Student: How can a binder grip a helical surface that mixes charged side chains with greasy and aromatic ones? My target is the ribosome-associated translation inhibitor RaiA from unclassified Candidatus Saccharibacteria, and my binder is a nanobody, numbered sequentially along its chain.

Target: MIKTIQIDGVHTKLNKDLELYVHKKIGTLDRFTSRKSRESVKADVKLKEAKGKDKSKRFTCEVIVRLPKERITVHEKASSFLEAIDLSEDKLKTRLKKYKEKHGDPKLHRRIINRLKNSR

Starting nanobody: EVQLVESGGGTVQPGGSLRLSCEVSGTISSSYIMGWDRQAPGKQRELVATILSSGSTSYADSVKGRFAISRDKDKNTVYLEMNNLKPEDTAVYYCDVPQFVGSSGPYESSWGQGTQVTVSS

Folding the sequences together gives this model.
Amino acid sequence: MIKTIQIDGVHTKLNKDLELYVHKKIGTLDRFTSRKSRESVKADVKLKEAKGKDKSKRFTCEVIVRLPKERITVHEKASSFLEAIDLSEDKLKTRLKKYKEKHGDPKLHRRIINRLKNSR
Amino acid sequence: EVQLVESGGGTVQPGGSLRLSCEVSGTISSSYIMGWDRQAPGKQRELVATILSSGSTSYADSVKGRFAISRDKDKNTVYLEMNNLKPEDTAVYYCDVPQFVGSSGPYESSWGQGTQVTVSS
């Protein structure tokens, strides 16, 4: 679990169900980081509700994940907060795996590159 | 101090169905969500389904259209209906009840001992 998660609502009132859902979905993403990074991972989550005609983009989840060597930011818009959080999780998984490949174990990095070369 | 008891697991053939139950007891805050995770041997724990107090649900892509989560809010019980079961659904299934301790306390997640689901011919 990411031990430091800040959750804020922008133009919306957060309820505890949404906060719990953020902890469950975003808070478990430390498992996609190296063992050395896991204790220092921090996340800032903003849940935003917009006004306007496009109901499919009314809700935004913005997540900033702070890591030792860089920070990863994702923004996802959707027709509900649950969907926006789910989309943010999916994108963050991909970005965290790339961070681990870039800054992680040199042997693991070499093995991943070799596998990609052989997948053709 | 929350206690969770999963039940309803078993062995079925591919295409079969099972219904899992989780009874939740002990001190539960006024706000919580409920869900099911699973873990197959040698694999990481995977989120399967979540239900919010509003009734809103979310599912893993691998189970959408086959599994349905529901709750009996009067009994603090969550169910997982599993249909069209496949060998890749074989795992220990855990009930999860994320909550904040007290009204504003820290996030905690509670798990039971799990129930085994085995799908094999």
């Amino acid at each position: 679990m990411i031990k430091t998660i800040q959750i804020d609502g922008v133009h919306t009132k957060l309820n505890k169900d949404l906060e719990l859902y953020v902890h469950k979905k975003i808070g478990t993403l430390d498992r996609f980081t190296s063992r050395k990074s896991r204790e220092s991972v921090k996340a800032d989550v903003k849940l935003k509700e917009a006004k306007g005609k496009d109901k499919s983009k009314r809700f935004t989840c913005e997540v900033i994940v702070r890591l030792p060597k860089e920070r990863i930011t994702v923004h996802e818009k959707a027709s509900s907060f649950l969907e926006a959080i789910d989309l943010s999780e999916d994108k963050l998984k991909t970005r965290l795996k790339k961070y681990k490949e870039k800054h992680g174990d040199p042997k693991l990095h070499r093995r991943i590159i070799n596998r990609l070369k052989n997948s053709r | 101090e929350v206690q969770l008891v999963e039940s309803g697991g078993g062995t079925v053939q591919p295409g079969g169905s099972l219904r899992l139950s989780c009874e939740v007891s002990g001190t539960i805050s006024s706000s919580y969500i409920m869900g099911w995770d699973r873990q197959a041997p040698g694999k990481q724990r995977e989120l399967v389904a979540t239900i919010l107090s509003s009734g809103s649900t979310s599912y893993a892509d691998s189970v959408k259209g086959r599994f349905a989560i529901s709750r009996d809010k009067d009994k603090n019980t969550v169910y997982l209906e599993m249909n069209n079961l496949k060998p890749e659904d074989t795992a220990v299934y855990y009930c999860d009840v994320p909550q904040f301790v007290g009204s504003s306390g820290p996030y905690e997640s509670s798990w039971g001992q799990g129930t085994q689901v085995t799908v094999s011919s």

Tutor: It must cover the nonpolar patches while giving nearby charges suitable partners. Every structure and outcome here is computed, and none is measured. Each candidate carries replacements in the nanobody and is compared with the incumbent, the best design so far.

Student: In CDR3, F100 packs against the target's K16, E19, L20 and H23, while S109 has no lasting contact. Tell me what F100Y/S109T does to predicted affinity.

Tutor: Raises it, and this becomes the incumbent. Y100 keeps the packing and adds hydrogen bonds to E19 and H23, while T109 stays clear of the target. The new hydroxyl plausibly helps, though the two replacements aren't separated.

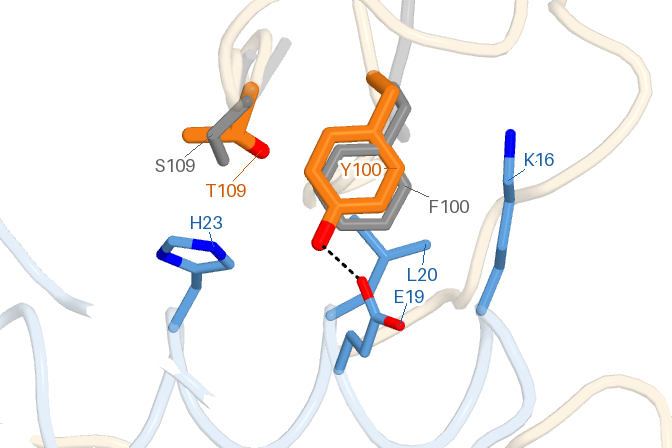
F100Y/S109T with target K16, E19, L20 and H23, showing old side chains in gray, new ones in orange and target residues in blue. Only one of the repeated predictions is pictured each time, with dashes for its possible hydrogen bonds; the text follows the consensus of the predictions, so the two can differ.

Student: S58 in CDR2 hydrogen-bonds to the target's Y21 and D86, and Y100 has the contacts you just described. Quick check on S58K/Y100N: predicted gain, loss, or wash?

Tutor: A large loss, with no reliable binding geometry. Lysine may be too long for serine's niche, and asparagine lacks a ring for packing.

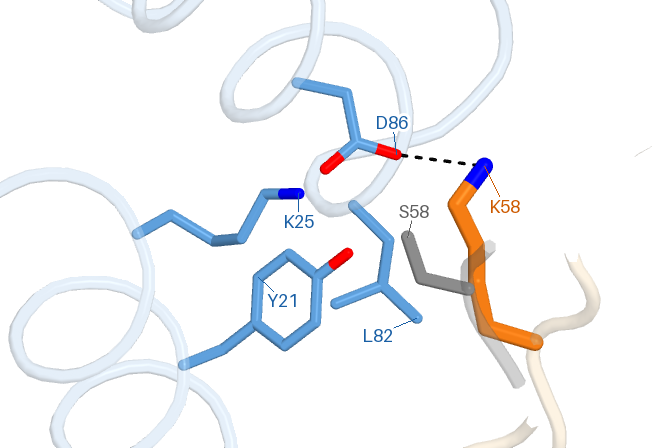
S58K with target Y21, K25, L82 and D86.

Student: Y32 in CDR1 grazes the target's D17 and L20, and L52 in CDR2 rests on D17 and L82. How does modelled binding shift with Y32W/L52R?

Tutor: Sharply downward, and the complex can't be placed with confidence. Arginine might pair with D17, but it brings charge against greasy L82. The larger ring could also be responsible.

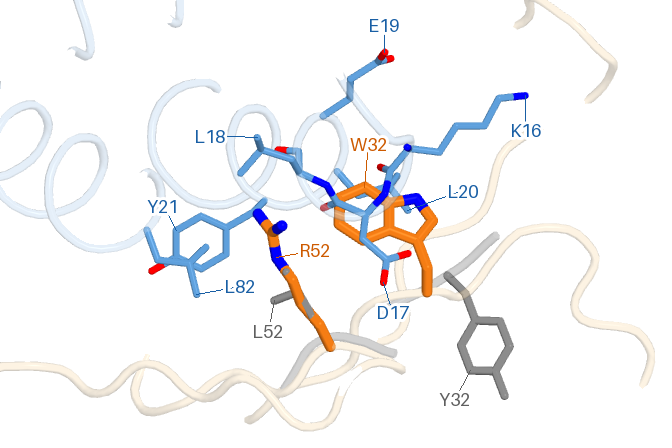
Y32W/L52R laid onto the incumbent's pose, with target D17, L20, Y21 and L82.

Student: Does L52I/S58L, changing that same leucine and the serine bonded to target Y21 and D86, leave predicted binding unchanged?

Tutor: No, it falls steeply, with no dependable pose. Leucine cannot make serine's hydrogen bonds, and isoleucine's branching may fit differently.

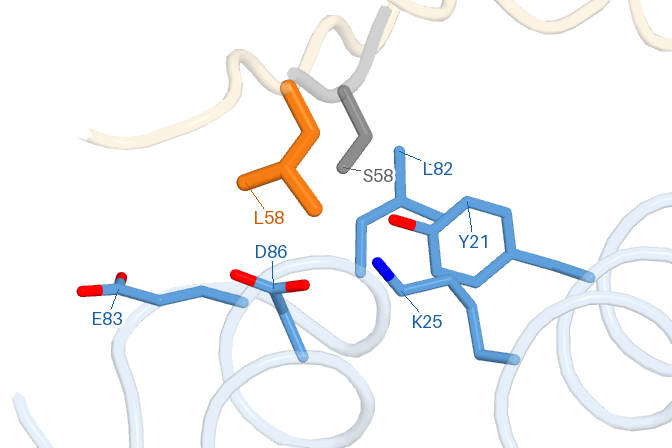
S58L with target Y21, L82 and D86.

Student: S53 hydrogen-bonds to the target's D17, and D96 in CDR3 forms a salt bridge with its K24. What's S53T/D96K likely to do to binding?

Tutor: Likely diminish it greatly, and no convincing complex emerges. Putting a positive charge opposite K24 is the obvious suspect, although threonine's extra methyl isn't cleared.

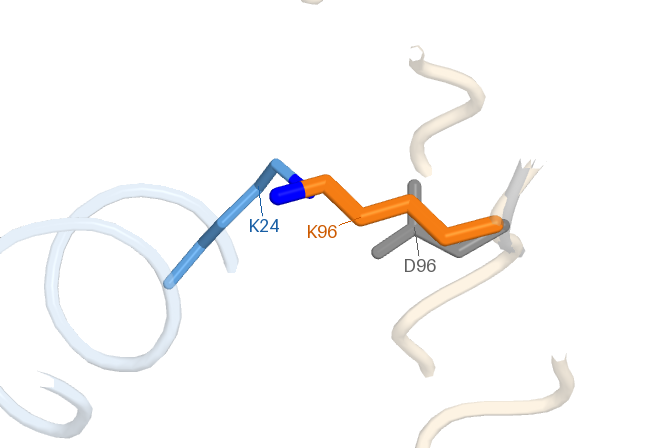
D96K laid onto the incumbent's pose, with target K24.

Student: L52 lies against target D17 and L82, and P98 in CDR3 just brushes L20 and K24. Tell me what L52M/P98K does to computed affinity.

Tutor: Lowers it greatly, leaving the pose uncertain. Again a lysine may be repelled by K24, and flexible methionine may pack less snugly.

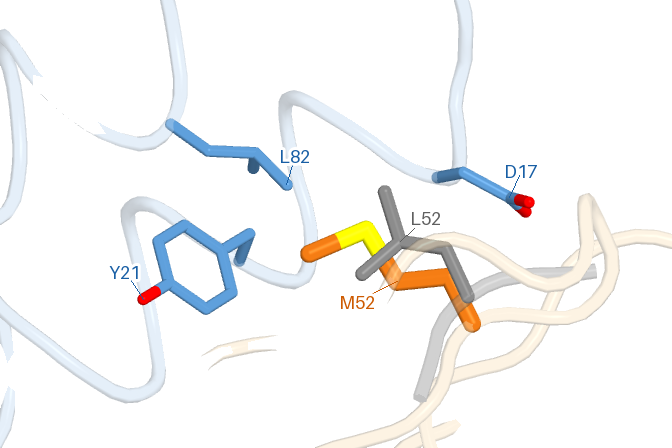
L52M laid onto the incumbent's pose, with target D17, Y21 and L82.

Student: I33 in CDR1 packs against the target's D17, L20 and Y21, and S54 skims D17. I33A/S54A: predicted gain, loss, or wash?

Tutor: A heavy loss, without a trustworthy pose. Alanine is probably too small to cover L20 and Y21, and position 54 also loses a hydroxyl near D17.

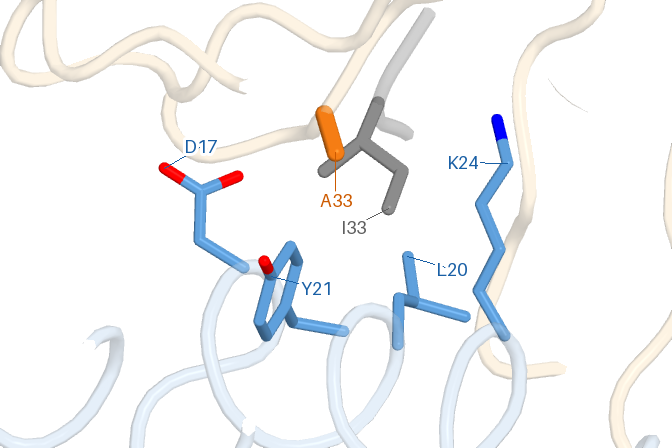
I33A with target D17, L20, Y21 and K24.

Student: T57 lightly touches target L82, as P98 does L20 and K24. How does predicted binding shift with T57V/P98H?

Tutor: Downward. Both new residues remain marginal contacts. The nanobody's I33 reaches K24, but its framework D37 loses a salt bridge to that lysine, and Y100 lets go of H23. Replacing proline may rearrange the loop without adding a useful interaction.

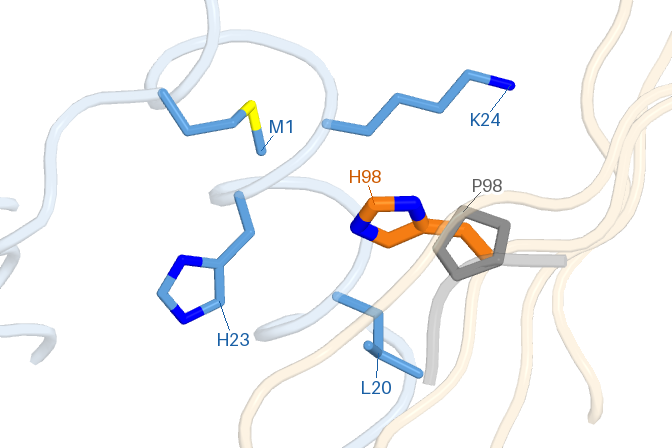
P98H with target M1, L20, H23 and K24.

Student: I33 covers target D17, L20 and Y21, and Y100 lies along K16, E19, L20 and H23. Does I33V/Y100R leave modelled binding unchanged?

Tutor: No, it drops a long way, with no settled pose. Arginine gives up the aromatic ring and brings positive charge near K16, which may explain it.

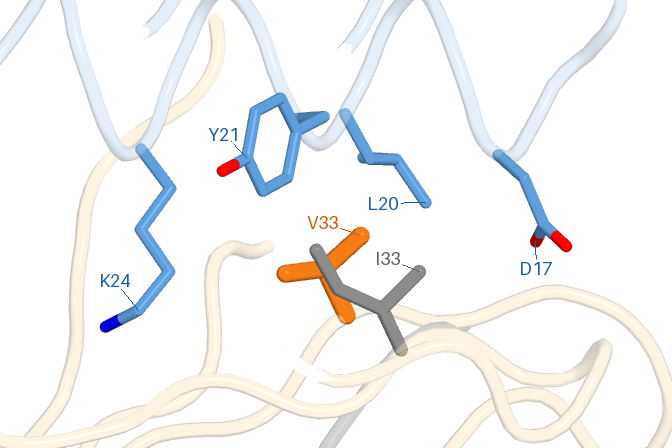
I33V with target D17, L20, Y21 and K24.

Student: Take I33 again, on the same three target residues, and P98, at the fringe of L20 and K24. What's I33V/P98D likely to do?

Tutor: Likely enhance binding greatly, so this becomes the incumbent. D98 forms a salt bridge with K24, and V33 keeps the old packing while adding K24. In the nanobody's CDR2, T50 gains packing on K24, L52 on Y21, and S54 hydrogen-bonds to D17. D37's bridge goes, as do Y100's bond to H23 and packing on E19.

Charge pairing is an attractive explanation, though D98 never appears without V33. Valine is evidently tolerated here, which points to arginine in the previous candidate.

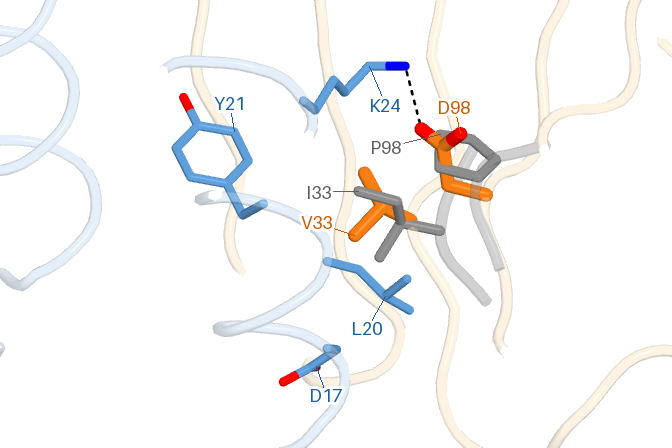
I33V/P98D with target D17, L20, Y21 and K24.

Student: S53 hydrogen-bonds to target D17, and S56 in CDR2 sits against L82. Tell me what S53H/S56F does to predicted affinity.

Tutor: Lowers it substantially. F56 still packs on L82, but H53 hardly reaches D17. The nanobody's S54 loses a bond to D17, and V33 and T50 lose some packing, although S31 gains a bond to D17 and Y100 to H23. Small hydroxyl side chains seem to suit that aspartate better.

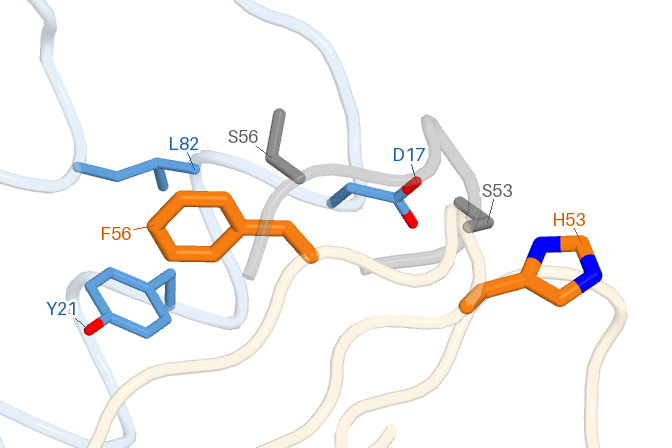
S53H/S56F with target D17, Y21 and L82.

Student: S58 bonds to target Y21 and D86, while Y100 now packs on K16 and L20 and bonds to E19. S58G/Y100L: computed gain, loss, or wash?

Tutor: A large loss. G58 merely grazes L82, and L100 keeps only L20. Both positions give up their hydrogen bonds, so either could be responsible.

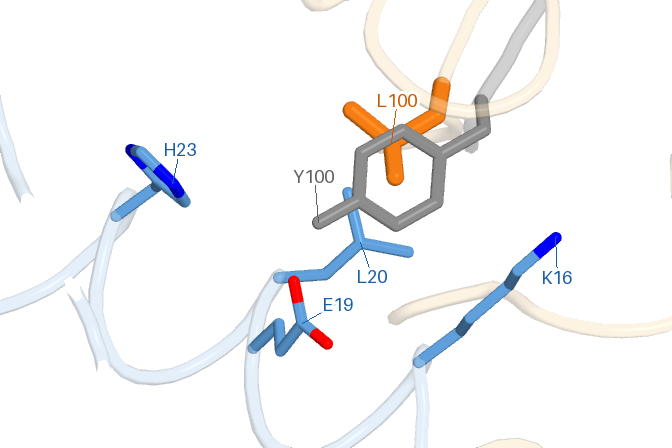
Y100L with target K16, E19, L20 and H23.

Student: Back to S53, bonded to target D17, and S56, against L82. How does predicted binding shift with S53H/S56W?

Tutor: Downward, though less than with phenylalanine. W56 hydrogen-bonds to Y21 and D86 and packs on Y21, L82 and E83, which may soften the loss. But H53 again makes little contact with D17, and the nanobody's S54 loses its backbone bond there, amid other contact changes.

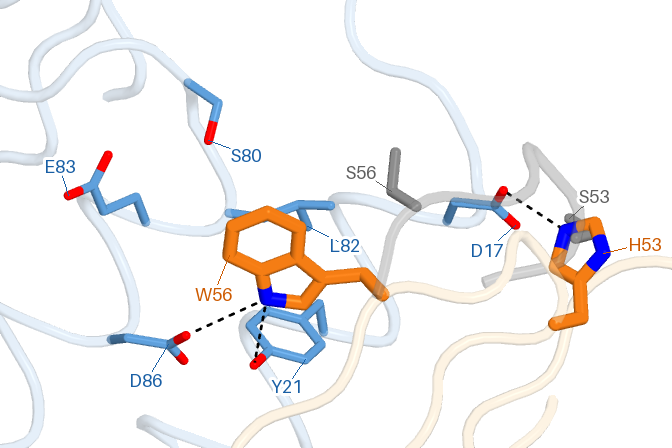
S53H/S56W with target D17, Y21, L82, E83 and D86.

Student: Does S53Q/S58Y, replacing the serines bonded to target D17 and to Y21 and D86, leave expected binding unchanged?

Tutor: No, it goes far down, with no credible pose. Both newcomers can hydrogen-bond, but they probably need more room than these sites offer.

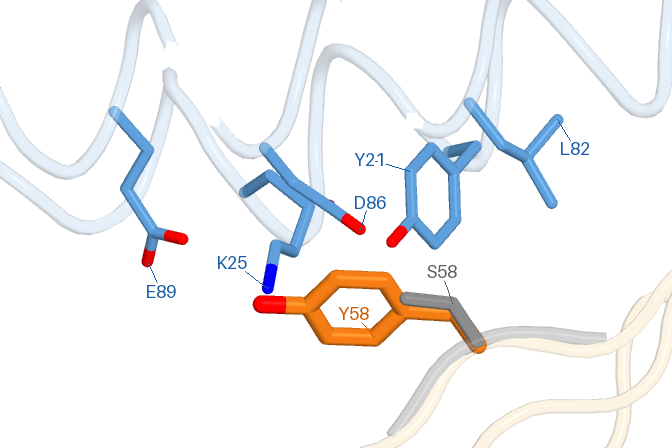
S58Y laid onto the incumbent's pose, with target Y21, K25, L82 and D86.

Student: With S58 holding target Y21 and D86, and Y100 meeting K16, E19 and L20, what's S58D/Y100R likely to do to binding?

Tutor: Likely diminish it severely, and the pose is unresolved. Each may face a like charge: aspartate near D86 and arginine near K16.

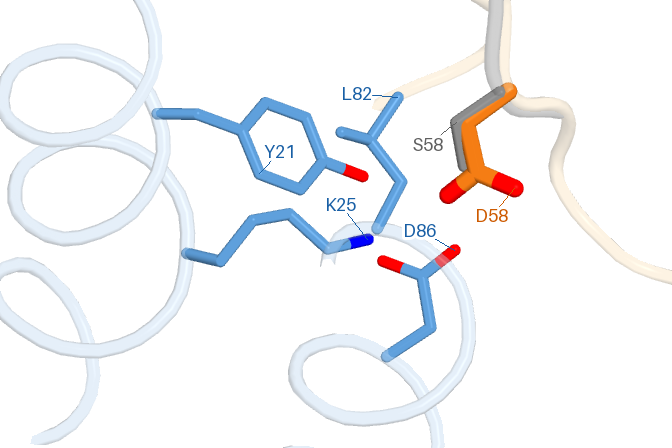
S58D laid onto the incumbent's pose, with target Y21, K25, L82 and D86.

Student: S54 bonds to target D17 through both backbone and side chain, and Y100 bonds to E19 while packing on K16 and L20. Tell me what S54N/Y100F does to predicted affinity.

Tutor: Lowers it greatly. N54 keeps only the backbone bond. F100 packs on K16, E19, L20 and H23 but cannot bond to E19. The two missing hydroxyls may outweigh new bonds from the nanobody's S31 to D17 and S103 to K16.

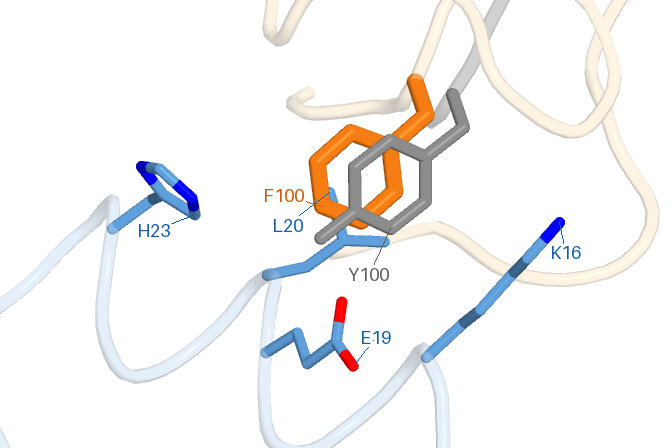
Y100F with target K16, E19, L20 and H23.

Student: Which design is best overall?

Tutor: The one carrying I33V/P98D/F100Y/S109T. It is predicted to bind far better than the start, with moderate confidence in the interface.

Final nanobody: EVQLVESGGGTVQPGGSLRLSCEVSGTISSSYVMGWDRQAPGKQRELVATILSSGSTSYADSVKGRFAISRDKDKNTVYLEMNNLKPEDTAVYYCDVDQYVGSSGPYETSWGQGTQVTVSS

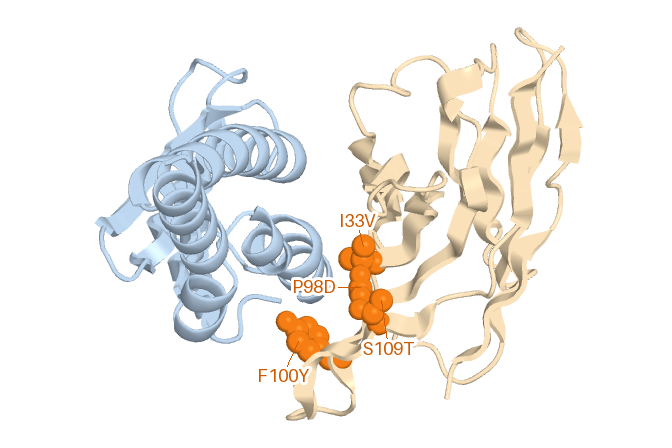
The final complex, with the target pale blue, the nanobody pale orange and side chains that differ from the start as orange spheres.

Student: What does this target want from a binder?

Tutor: The predictions favor acids at nanobody positions 96 and 98 to meet the target's K24, and small hydroxyls at 53 and 54 for D17 and at 58 for Y21 and D86. They favor valine at 33 over L20 and Y21, leucine at 52 against Y21 and L82, and tyrosine at 100, whose ring covers K16 and L20 while it bonds to E19.

They disfavor positive charge near K24 or K16, bulk in place of those serines, and shrinking 33 to alanine or losing the ring at 100. Since the replacements come in pairs, each individual preference remains an inference.